Researcher: The target is an AlpA family transcriptional regulator: MDAREIDTNEFAQEPSEQLLELPAVIKATGIKKTKIYEGIKDGTFPAPAKVGRASRWPASEVQAWVREQKNARTTAAPRERPLSYNRSVQHA

The starting nanobody, numbered sequentially along its chain, is: QVKLEESGGGLVQAGRSLRLSCAASEHLNEFRAMGWFRQAPGKERESVAVIKVFLGETSYADSVKGRFTISRDNAKKTLYLQMNSLKPEDTAVYYCAALSRGSTEFDSWGQGTQVTVSS

Folding the sequences together gives this model.
């Protein structure tokens, strides 16, 4: 048993991950296309995967963005990404 | 195309620390994951640490858990590997790599930086 190795294929794959088209992303986030693409450009919104000519977003990352928006309103933390995932995020 | 450039390698005494950096030419949210890999002479390349860039989830090889920390700075488009309590068996060329969204394998690689840990 080799406990030293990360299975990077499993880590890279998300076979149960639902991929969302842009209309579903807009519905899930409540923000318009322009805001989504501004966030992609400045690095604050997940960039889409390209599936052929279509853009697809992992549902988990869209939901993480949604949760982060709610958290950002309460933390007022400054730079570095106000992601508090290593400070306060715990599973219930 | 995406460029990844590692820095921070060198010769260091066992027990000491070193921090590797990897500068990317794109915002990191363009990747699903990034990671550090290493290859010692005569051995296959192995994964050391991986991070899902947006989600922040990390995974480490057992041999480095508690000693190494992967992190990122989105504003600087940079991935880091903090290596503490270095051991001679950590001697290797360390590579930064990125997993494009939609890819099934790490498809962007830096040229590597040598880390040598002496007794």
């Amino acid at each position: 048993m080799d406990a030293r190795e990360i299975d990077t294929n499993e880590f890279a794959q998300e076979p149960s991950e639902q991929l969302l088209e842009l209309p579903a992303v807009i519905k899930a986030t409540g923000i318009k296309k322009t805001k989504i693409y501004e966030g992609i450009k400045d690095g604050t919104f997940p960039a889409p995967a390209k599936v052929g000519r279509a853009s697809r977003w992992p549902a988990s990352e869209v939901q993480a963005w949604v949760r982060e928006q709610k958290n950002a309103r309460t933390t007022a933390a400054p730079r570095e990404r106000p992601l508090s995932y290593n400070r306060s995020v715990q599973h219930a | 195309q995406v460029k990844l450039e590692e820095s921070g390698g060198g010769l260091v005494q066992a027990g000491r620390s070193l921090r590797l950096s990897c500068a990317a030419s794109e915002h990191l949210n363009e990747f699903r994951a990034m990671g550090w890999f290493r290859q010692a002479p005569g051995k296959e390349r192995e994964s050391v640490a991986v991070i899902k860039v947006f989600l922040g989830e990390t995974s480490y090889a057992d041999s480095v858990k508690g000693r190494f920390t992967i992190s990122r700075d989105n504003a600087k488009k940079t991935l880091y590997l903090q290596m503490n309590s270095l051991k001679p068996e950590d001697t290797a060329v360390y590579y930064c790599a990125a997993l494009s969204r939609g890819s099934t394998e790490f498809d962007s690689w830096g040229q590597g930086t040598q880390v040598t840990v002496s007794s």

Modeller: All structures and binding effects here are computed rather than measured, so they may be mistaken.

Researcher: What's the verdict on p.Asn29Ile + p.Ser59Val in the binder?

Modeller: Unfavourable, with much weaker binding predicted. In CDR1, Asn29 hydrogen-bonds to the target backbone at Ile40 and Phe45, which isoleucine's side chain cannot do. In CDR2, Ser59 rests against target Phe11. The variant has no reliable pose, and neither substitution can be blamed alone.

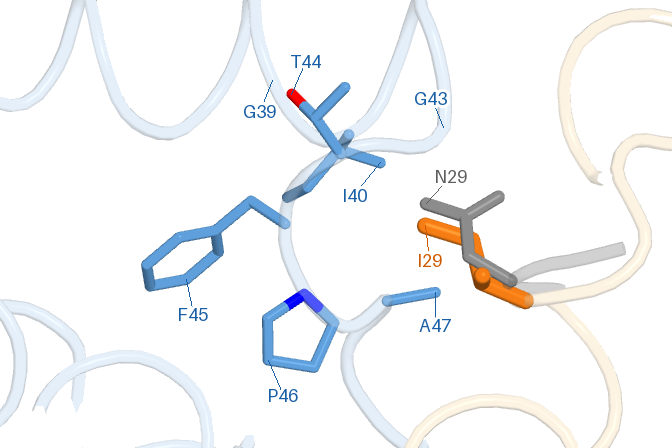
The p.Asn29Ile site, with the old side chain gray, the new one orange, and target residues including Ile40, Phe45 and Ala47 blue. Here and below, any dashes link polar atoms that lie close in one sampled model; a bond that most other predictions lack is treated as absent in the text.

Researcher: For binding to the target, is p.Ile51Phe an upgrade or a downgrade?

Modeller: A large predicted downgrade. Ile51 in CDR2 only grazes target Phe11, yet with phenylalanine the binder cannot be placed confidently. So slight a contact doesn't explain the loss.

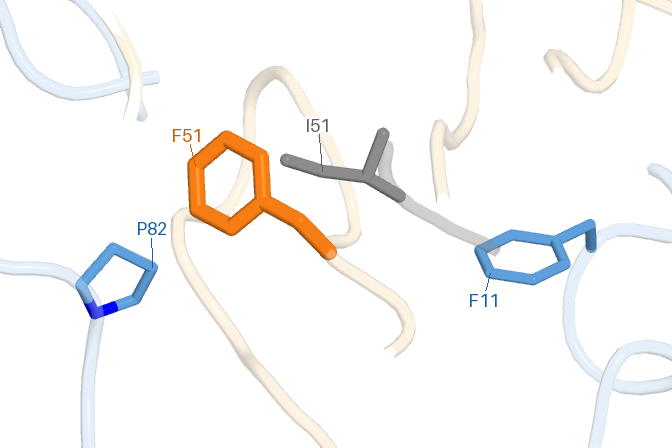
The p.Ile51Phe site with target Phe11 and Pro82.

Researcher: Might p.Asn29Asp + p.Phe106Leu be expected to bind more poorly?

Modeller: Yes, far poorer binding is expected, with no dependable pose. Aspartate resembles the binder's Asn29 in shape but lacks the amide that donates hydrogen bonds to backbone carbonyls. That may matter, although CDR3 also loses the Phe106 ring that lies against target Thr8.

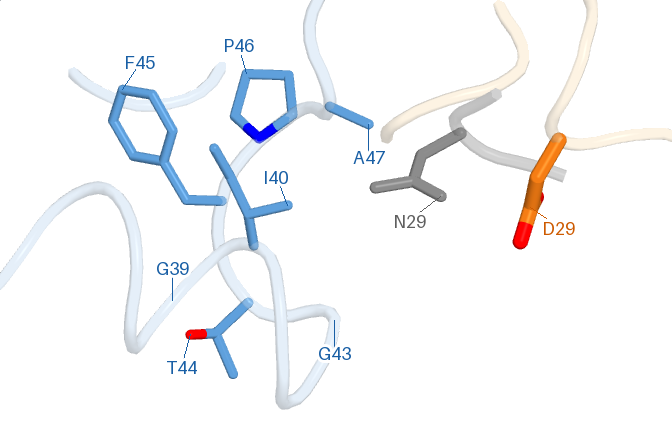
The p.Asn29Asp site with target Ile40, Gly43, Phe45 and Ala47.

Researcher: Identify the impact of p.Arg32Ile on binding strength.

Modeller: Predicted binding strength decreases. Arg32 in CDR1 forms a salt bridge with target Glu14. Isoleucine touches target Gln13 instead, and the pose shifts. The new contact probably doesn't make up for the lost charge pair.

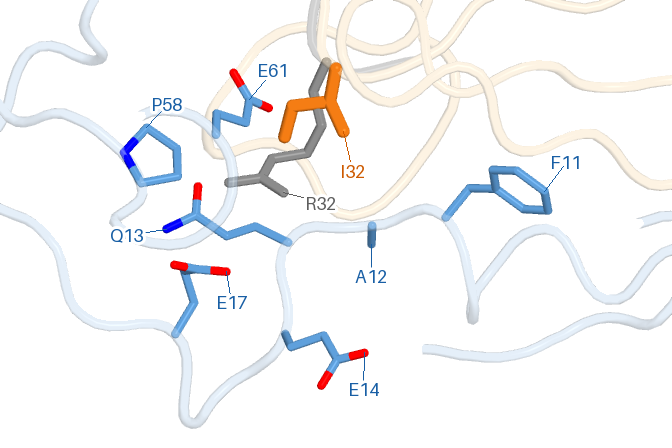
The p.Arg32Ile site with target Gln13 and Glu14.

Researcher: What's the verdict on p.Lys52Ser?

Modeller: Unfavourable, with weaker binding predicted. Lys52 in CDR2 lies against target Phe11 and pairs with target Glu14. Serine keeps the Phe11 contact, and binder Leu99 gains one, but the salt bridge disappears. Lost charge or lost side-chain bulk could be responsible.

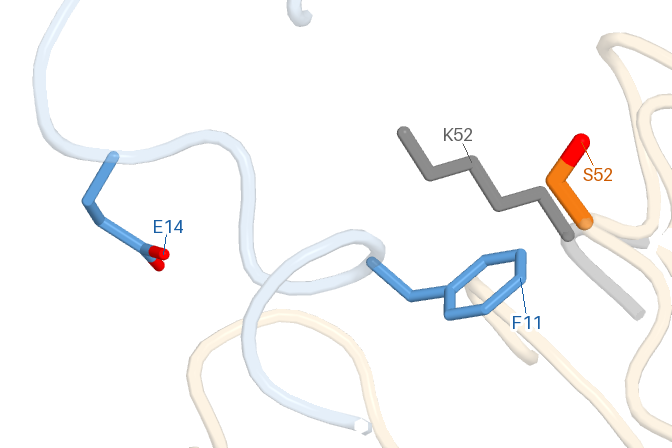
The p.Lys52Ser site with target Phe11 and Glu14.

Researcher: Is p.Phe54Lys + p.Arg101Ile an upgrade or a downgrade?

Modeller: A steep downgrade in the predictions, leaving no credible pose. Phe54 in CDR2 sits among target Phe45, Pro46, Glu61, Ala64 and Trp65, a largely nonpolar patch unlikely to suit lysine. Arg101 in CDR3 makes a salt bridge to target Glu61 and a hydrogen bond to the target's Ala47 backbone, neither possible for isoleucine's side chain. Either substitution could be costly.

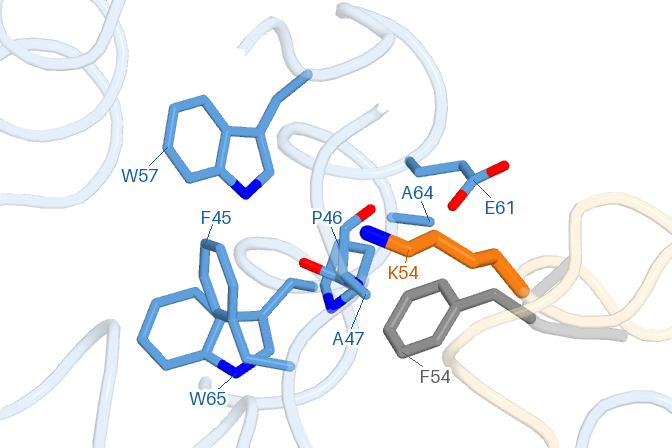
The p.Phe54Lys site, with the variant overlaid on the earlier design's pose, beside target Phe45, Pro46, Glu61 and Trp65.

Researcher: Might p.Leu55Arg + p.Ser59Phe bind more poorly?

Modeller: Yes, much poorer binding is expected. In CDR2, Leu55 touches target Glu61 and Ser59 touches target Phe11. Arginine beside an acid and one ring beside another sound complementary, but no convincing pose emerges. Either larger side chain may be hard to accommodate.

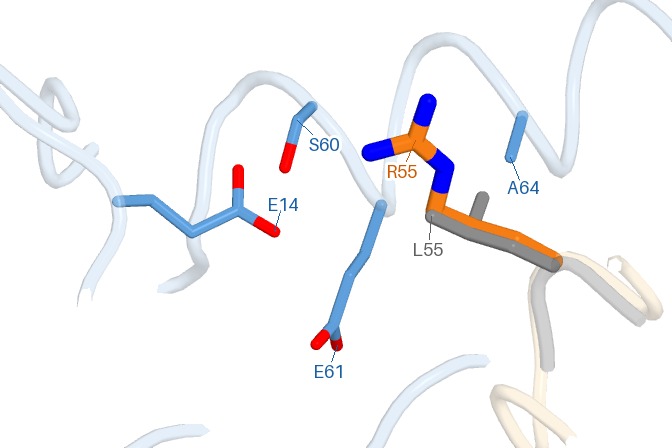
The p.Leu55Arg site with target Glu14, Ser60, Glu61 and Ala64.

Researcher: How does p.Lys52Leu affect binding strength?

Modeller: Predicted strength is about the same, so the starting design remains the template. The pose shifts, and leucine keeps neither of lysine's contacts with target Phe11 and Glu14. The salt bridge therefore looks dispensable here, and its loss alone cannot explain the serine result.

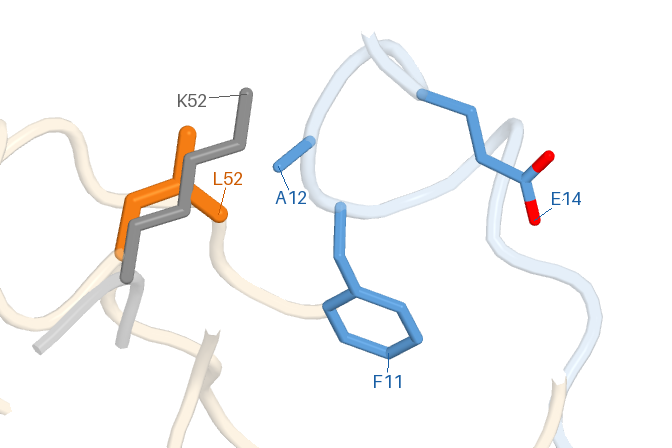
The p.Lys52Leu site with target Phe11, Ala12 and Glu14.

Researcher: What's the verdict on p.Arg32His + p.Leu55Phe?

Modeller: Strongly unfavourable for predicted binding, with no trustworthy pose. Histidine is shorter and mostly uncharged, so it is unlikely to preserve the bridge from binder Arg32 to target Glu14. Phenylalanine adds bulk beside target Glu61. Their effects can't be separated here.

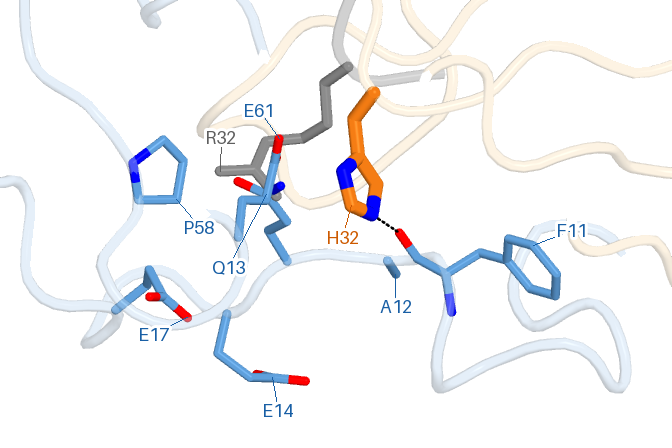
The p.Arg32His site with target Phe11, Gln13 and Glu14.

Researcher: Is p.Leu55Tyr an upgrade or a downgrade?

Modeller: A large computed downgrade. Binder Leu55 fits against target Glu61, whereas the tyrosine variant has no well-defined placement. As a lone substitution, it suggests that this position tolerates an aromatic ring poorly.

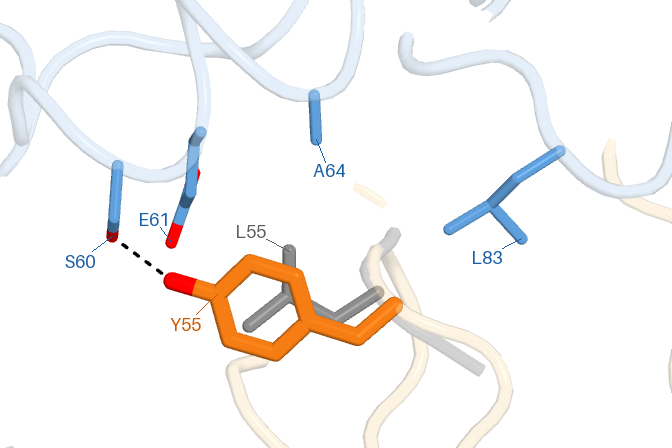
The p.Leu55Tyr site with target Ser60, Glu61 and Ala64.

Researcher: Might p.Ile51Arg + p.Leu55Ile be expected to weaken binding?

Modeller: Yes, binding should be far weaker, and the modelled pose is uncertain. Arginine puts a charge where binder Ile51 merely brushes target Phe11, while isoleucine moves the side-chain branch beside target Glu61. Either might disturb CDR2, but the contacts don't settle it.

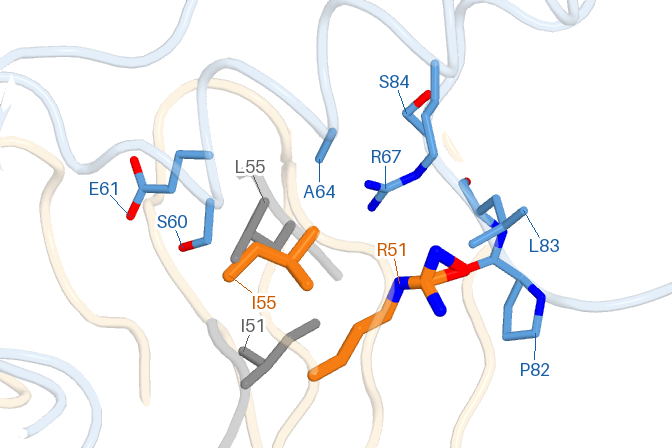
The p.Ile51Arg + p.Leu55Ile sites with target Ser60, Glu61, Ala64 and Pro82.

Researcher: Identify the impact of p.Phe54Leu + p.Ser59Asn.

Modeller: Predicted binding strength drops sharply, without a reliable pose. Leucine stays hydrophobic but offers less surface than binder Phe54 to the patch around target Pro46 and Trp65. It may underfill that site, though the asparagine near target Phe11 could also contribute.

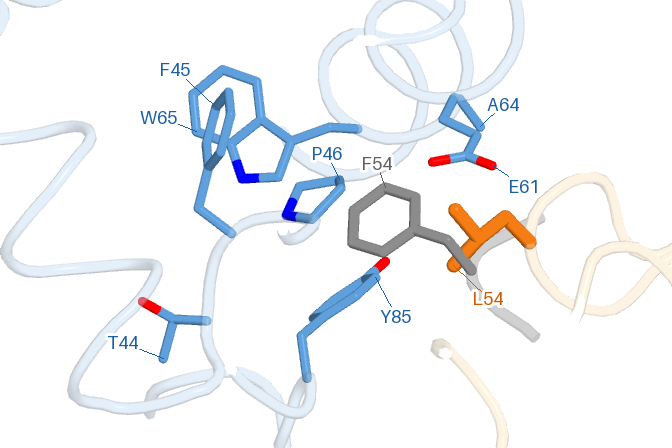
The p.Phe54Leu site with target Phe45, Pro46, Glu61 and Trp65.

Researcher: What's the verdict on p.Glu30Arg?

Modeller: Favourable: predicted binding improves, and this variant becomes the template. Glu30 in CDR1 only skims target Ile40 and Ala47, and arginine only skims Ala47, so direct contacts don't explain the gain. A more positive binder may suit a site with several acidic residues.

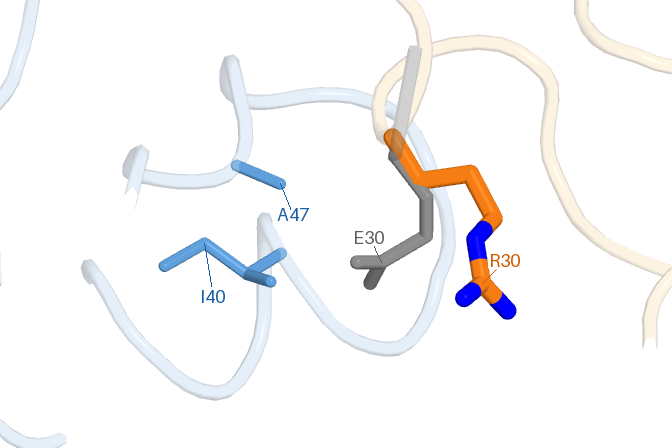
The p.Glu30Arg site with target Ile40 and Ala47.

Researcher: Against that template, is p.Ala33Leu + p.Phe54Trp an upgrade or a downgrade?

Modeller: A predicted upgrade, and both substitutions carry forward. Ala33 in CDR1 has no stable target contact in the template, whereas leucine reaches target Phe11 and Ala12, and binder Leu99 loses touch with Ala12. Tryptophan keeps the contacts with target Phe45, Pro46, Glu61 and Trp65, trades Ala64 for Thr44, and adds a hydrogen bond to the Glu61 backbone. Both plausibly help, but this variant can't divide the credit.

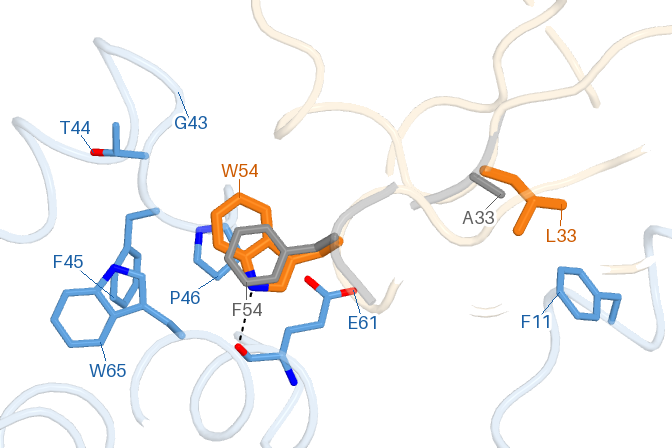
The p.Ala33Leu + p.Phe54Trp sites with target Phe11, Thr44, Pro46, Glu61 and Trp65.

Researcher: Might p.Glu57Ser bind more poorly?

Modeller: No; binding is expected to be similar, and the template keeps Glu57. Either side chain at this CDR2 position has only a glancing contact with target Phe11, consistent with a minor role.

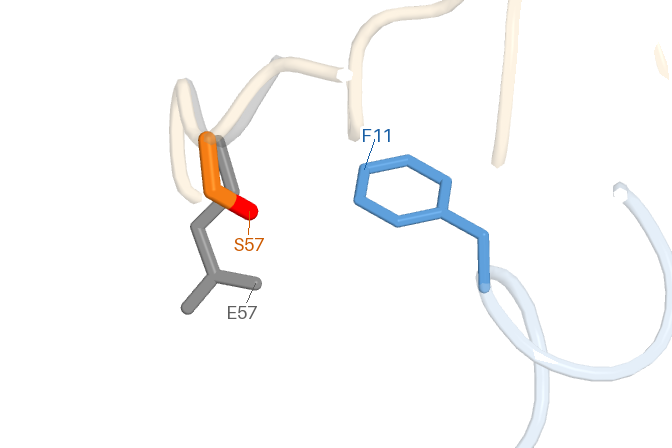
The p.Glu57Ser site with target Phe11.

Researcher: What does p.Leu99Gln + p.Thr104Asn do to binding strength?

Modeller: Predicted strength increases, so both CDR3 substitutions join the template. Position 99 has no persistent target contact before or after, and position 104 just brushes target Asn9 either way. The contacts explain neither the gain nor which substitution supplies it.

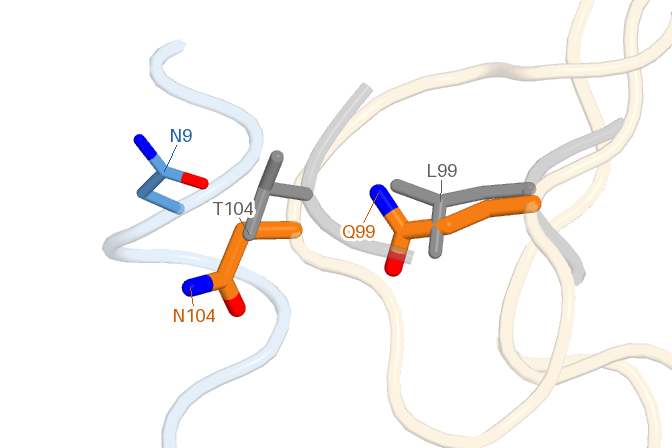
The p.Leu99Gln + p.Thr104Asn sites with target Asn9.

Researcher: What's the verdict on p.Leu55Phe by itself?

Modeller: Unfavourable, with much weaker binding predicted. Binder Leu55 now rests on target Ser60 and Glu61. Phenylalanine keeps both and adds target Ala64, so wider contact is no guarantee of improvement. As with tyrosine, the ring may be a poor fit for this space.

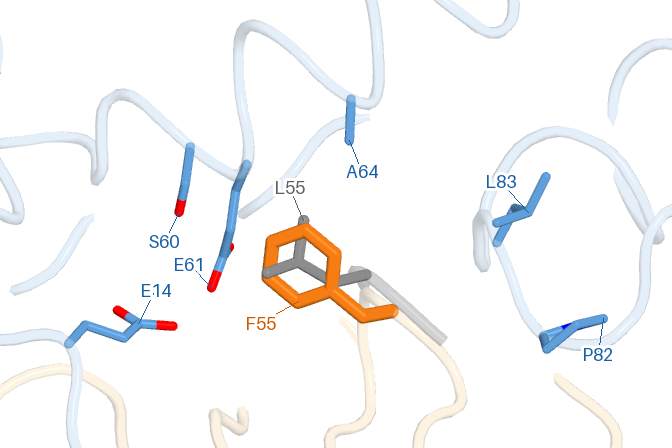
The p.Leu55Phe site with target Ser60, Glu61 and Ala64.

Researcher: Is the reversion p.Trp54Phe an upgrade or a downgrade?

Modeller: A large predicted downgrade. Phenylalanine regains target Ala64 but loses Thr44, Phe45 and the hydrogen bond to the Glu61 backbone. This isolates the value of binder Trp54, which probably comes from its broader ring and the indole NH that phenylalanine lacks.

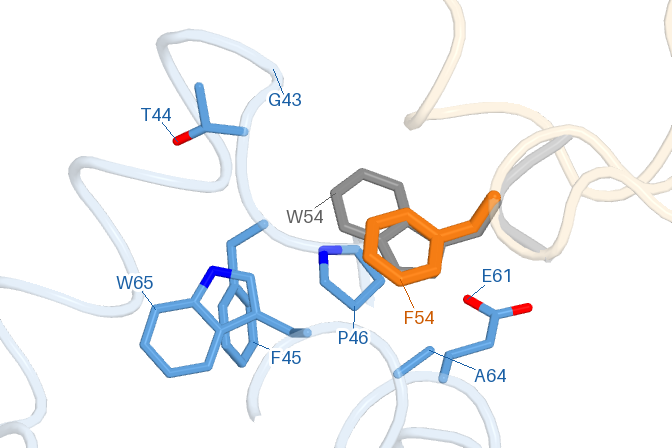
The p.Trp54Phe site with target Thr44, Phe45, Glu61 and Trp65.

Researcher: Might the reversion p.Leu33Ala bind more poorly?

Modeller: Yes, far poorer binding is expected. Alanine loses leucine's contacts with target Phe11 and Ala12, and the pose shifts. Binder Ser47 and Lys52 lose their hydrogen bonds to the target backbone at Ile6 and Phe11, respectively, although binder Glu46 also escapes a like-charge approach to target Glu5. Leu33 seems to hold the binder in a position that supports those other bonds.

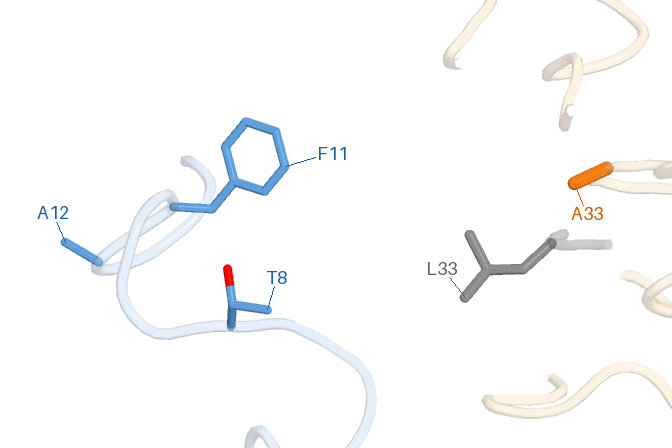
The p.Leu33Ala site with target Thr8, Phe11 and Ala12.

Researcher: Which design is best overall?

Modeller: The template carrying p.Glu30Arg + p.Ala33Leu + p.Phe54Trp + p.Leu99Gln + p.Thr104Asn. It is predicted to bind far better than the starting nanobody, with a confidently modelled interface. Its sequence is: QVKLEESGGGLVQAGRSLRLSCAASEHLNRFRLMGWFRQAPGKERESVAVIKVWLGETSYADSVKGRFTISRDNAKKTLYLQMNSLKPEDTAVYYCAAQSRGSNEFDSWGQGTQVTVSS

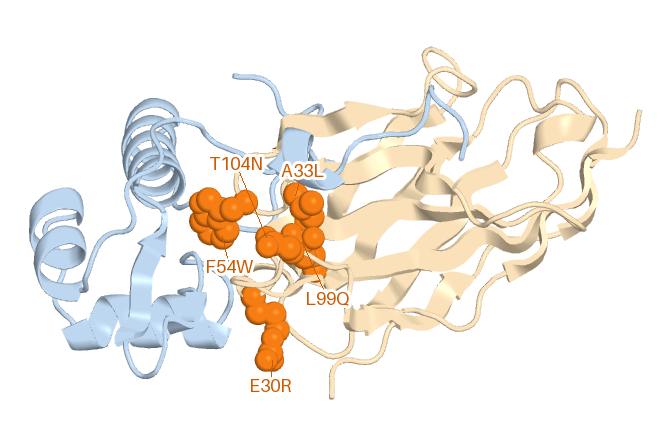
The whole final complex, with the target pale blue, the binder pale orange and side chains that differ from the start as orange spheres.

Researcher: What does this target want from a binder?

Modeller: The predictions favour two hydrophobic anchors, each supported by a single reversion: leucine at binder position 33 against target Phe11 and Ala12, and tryptophan at 54 against target Phe45, Pro46 and Trp65, hydrogen-bonded to the Glu61 backbone.

Around these, they favour keeping binder Asn29 for its hydrogen bonds to the target backbone and Arg101 for its salt bridge to target Glu61, though both are changed only alongside other substitutions. Arginine is preferred at binder positions 30 and 32, as is the pair Gln99 and Asn104, without clear support from contacts in the final complex. The positive charge at binder position 52 looks negotiable in the starting design, where leucine is tolerated but serine is not.

They disfavour shrinking either anchor, putting a bulkier residue in place of binder Ile51, or replacing binder Leu55, especially with an aromatic ring. Every variant that alters Leu55 is predicted to bind far more weakly.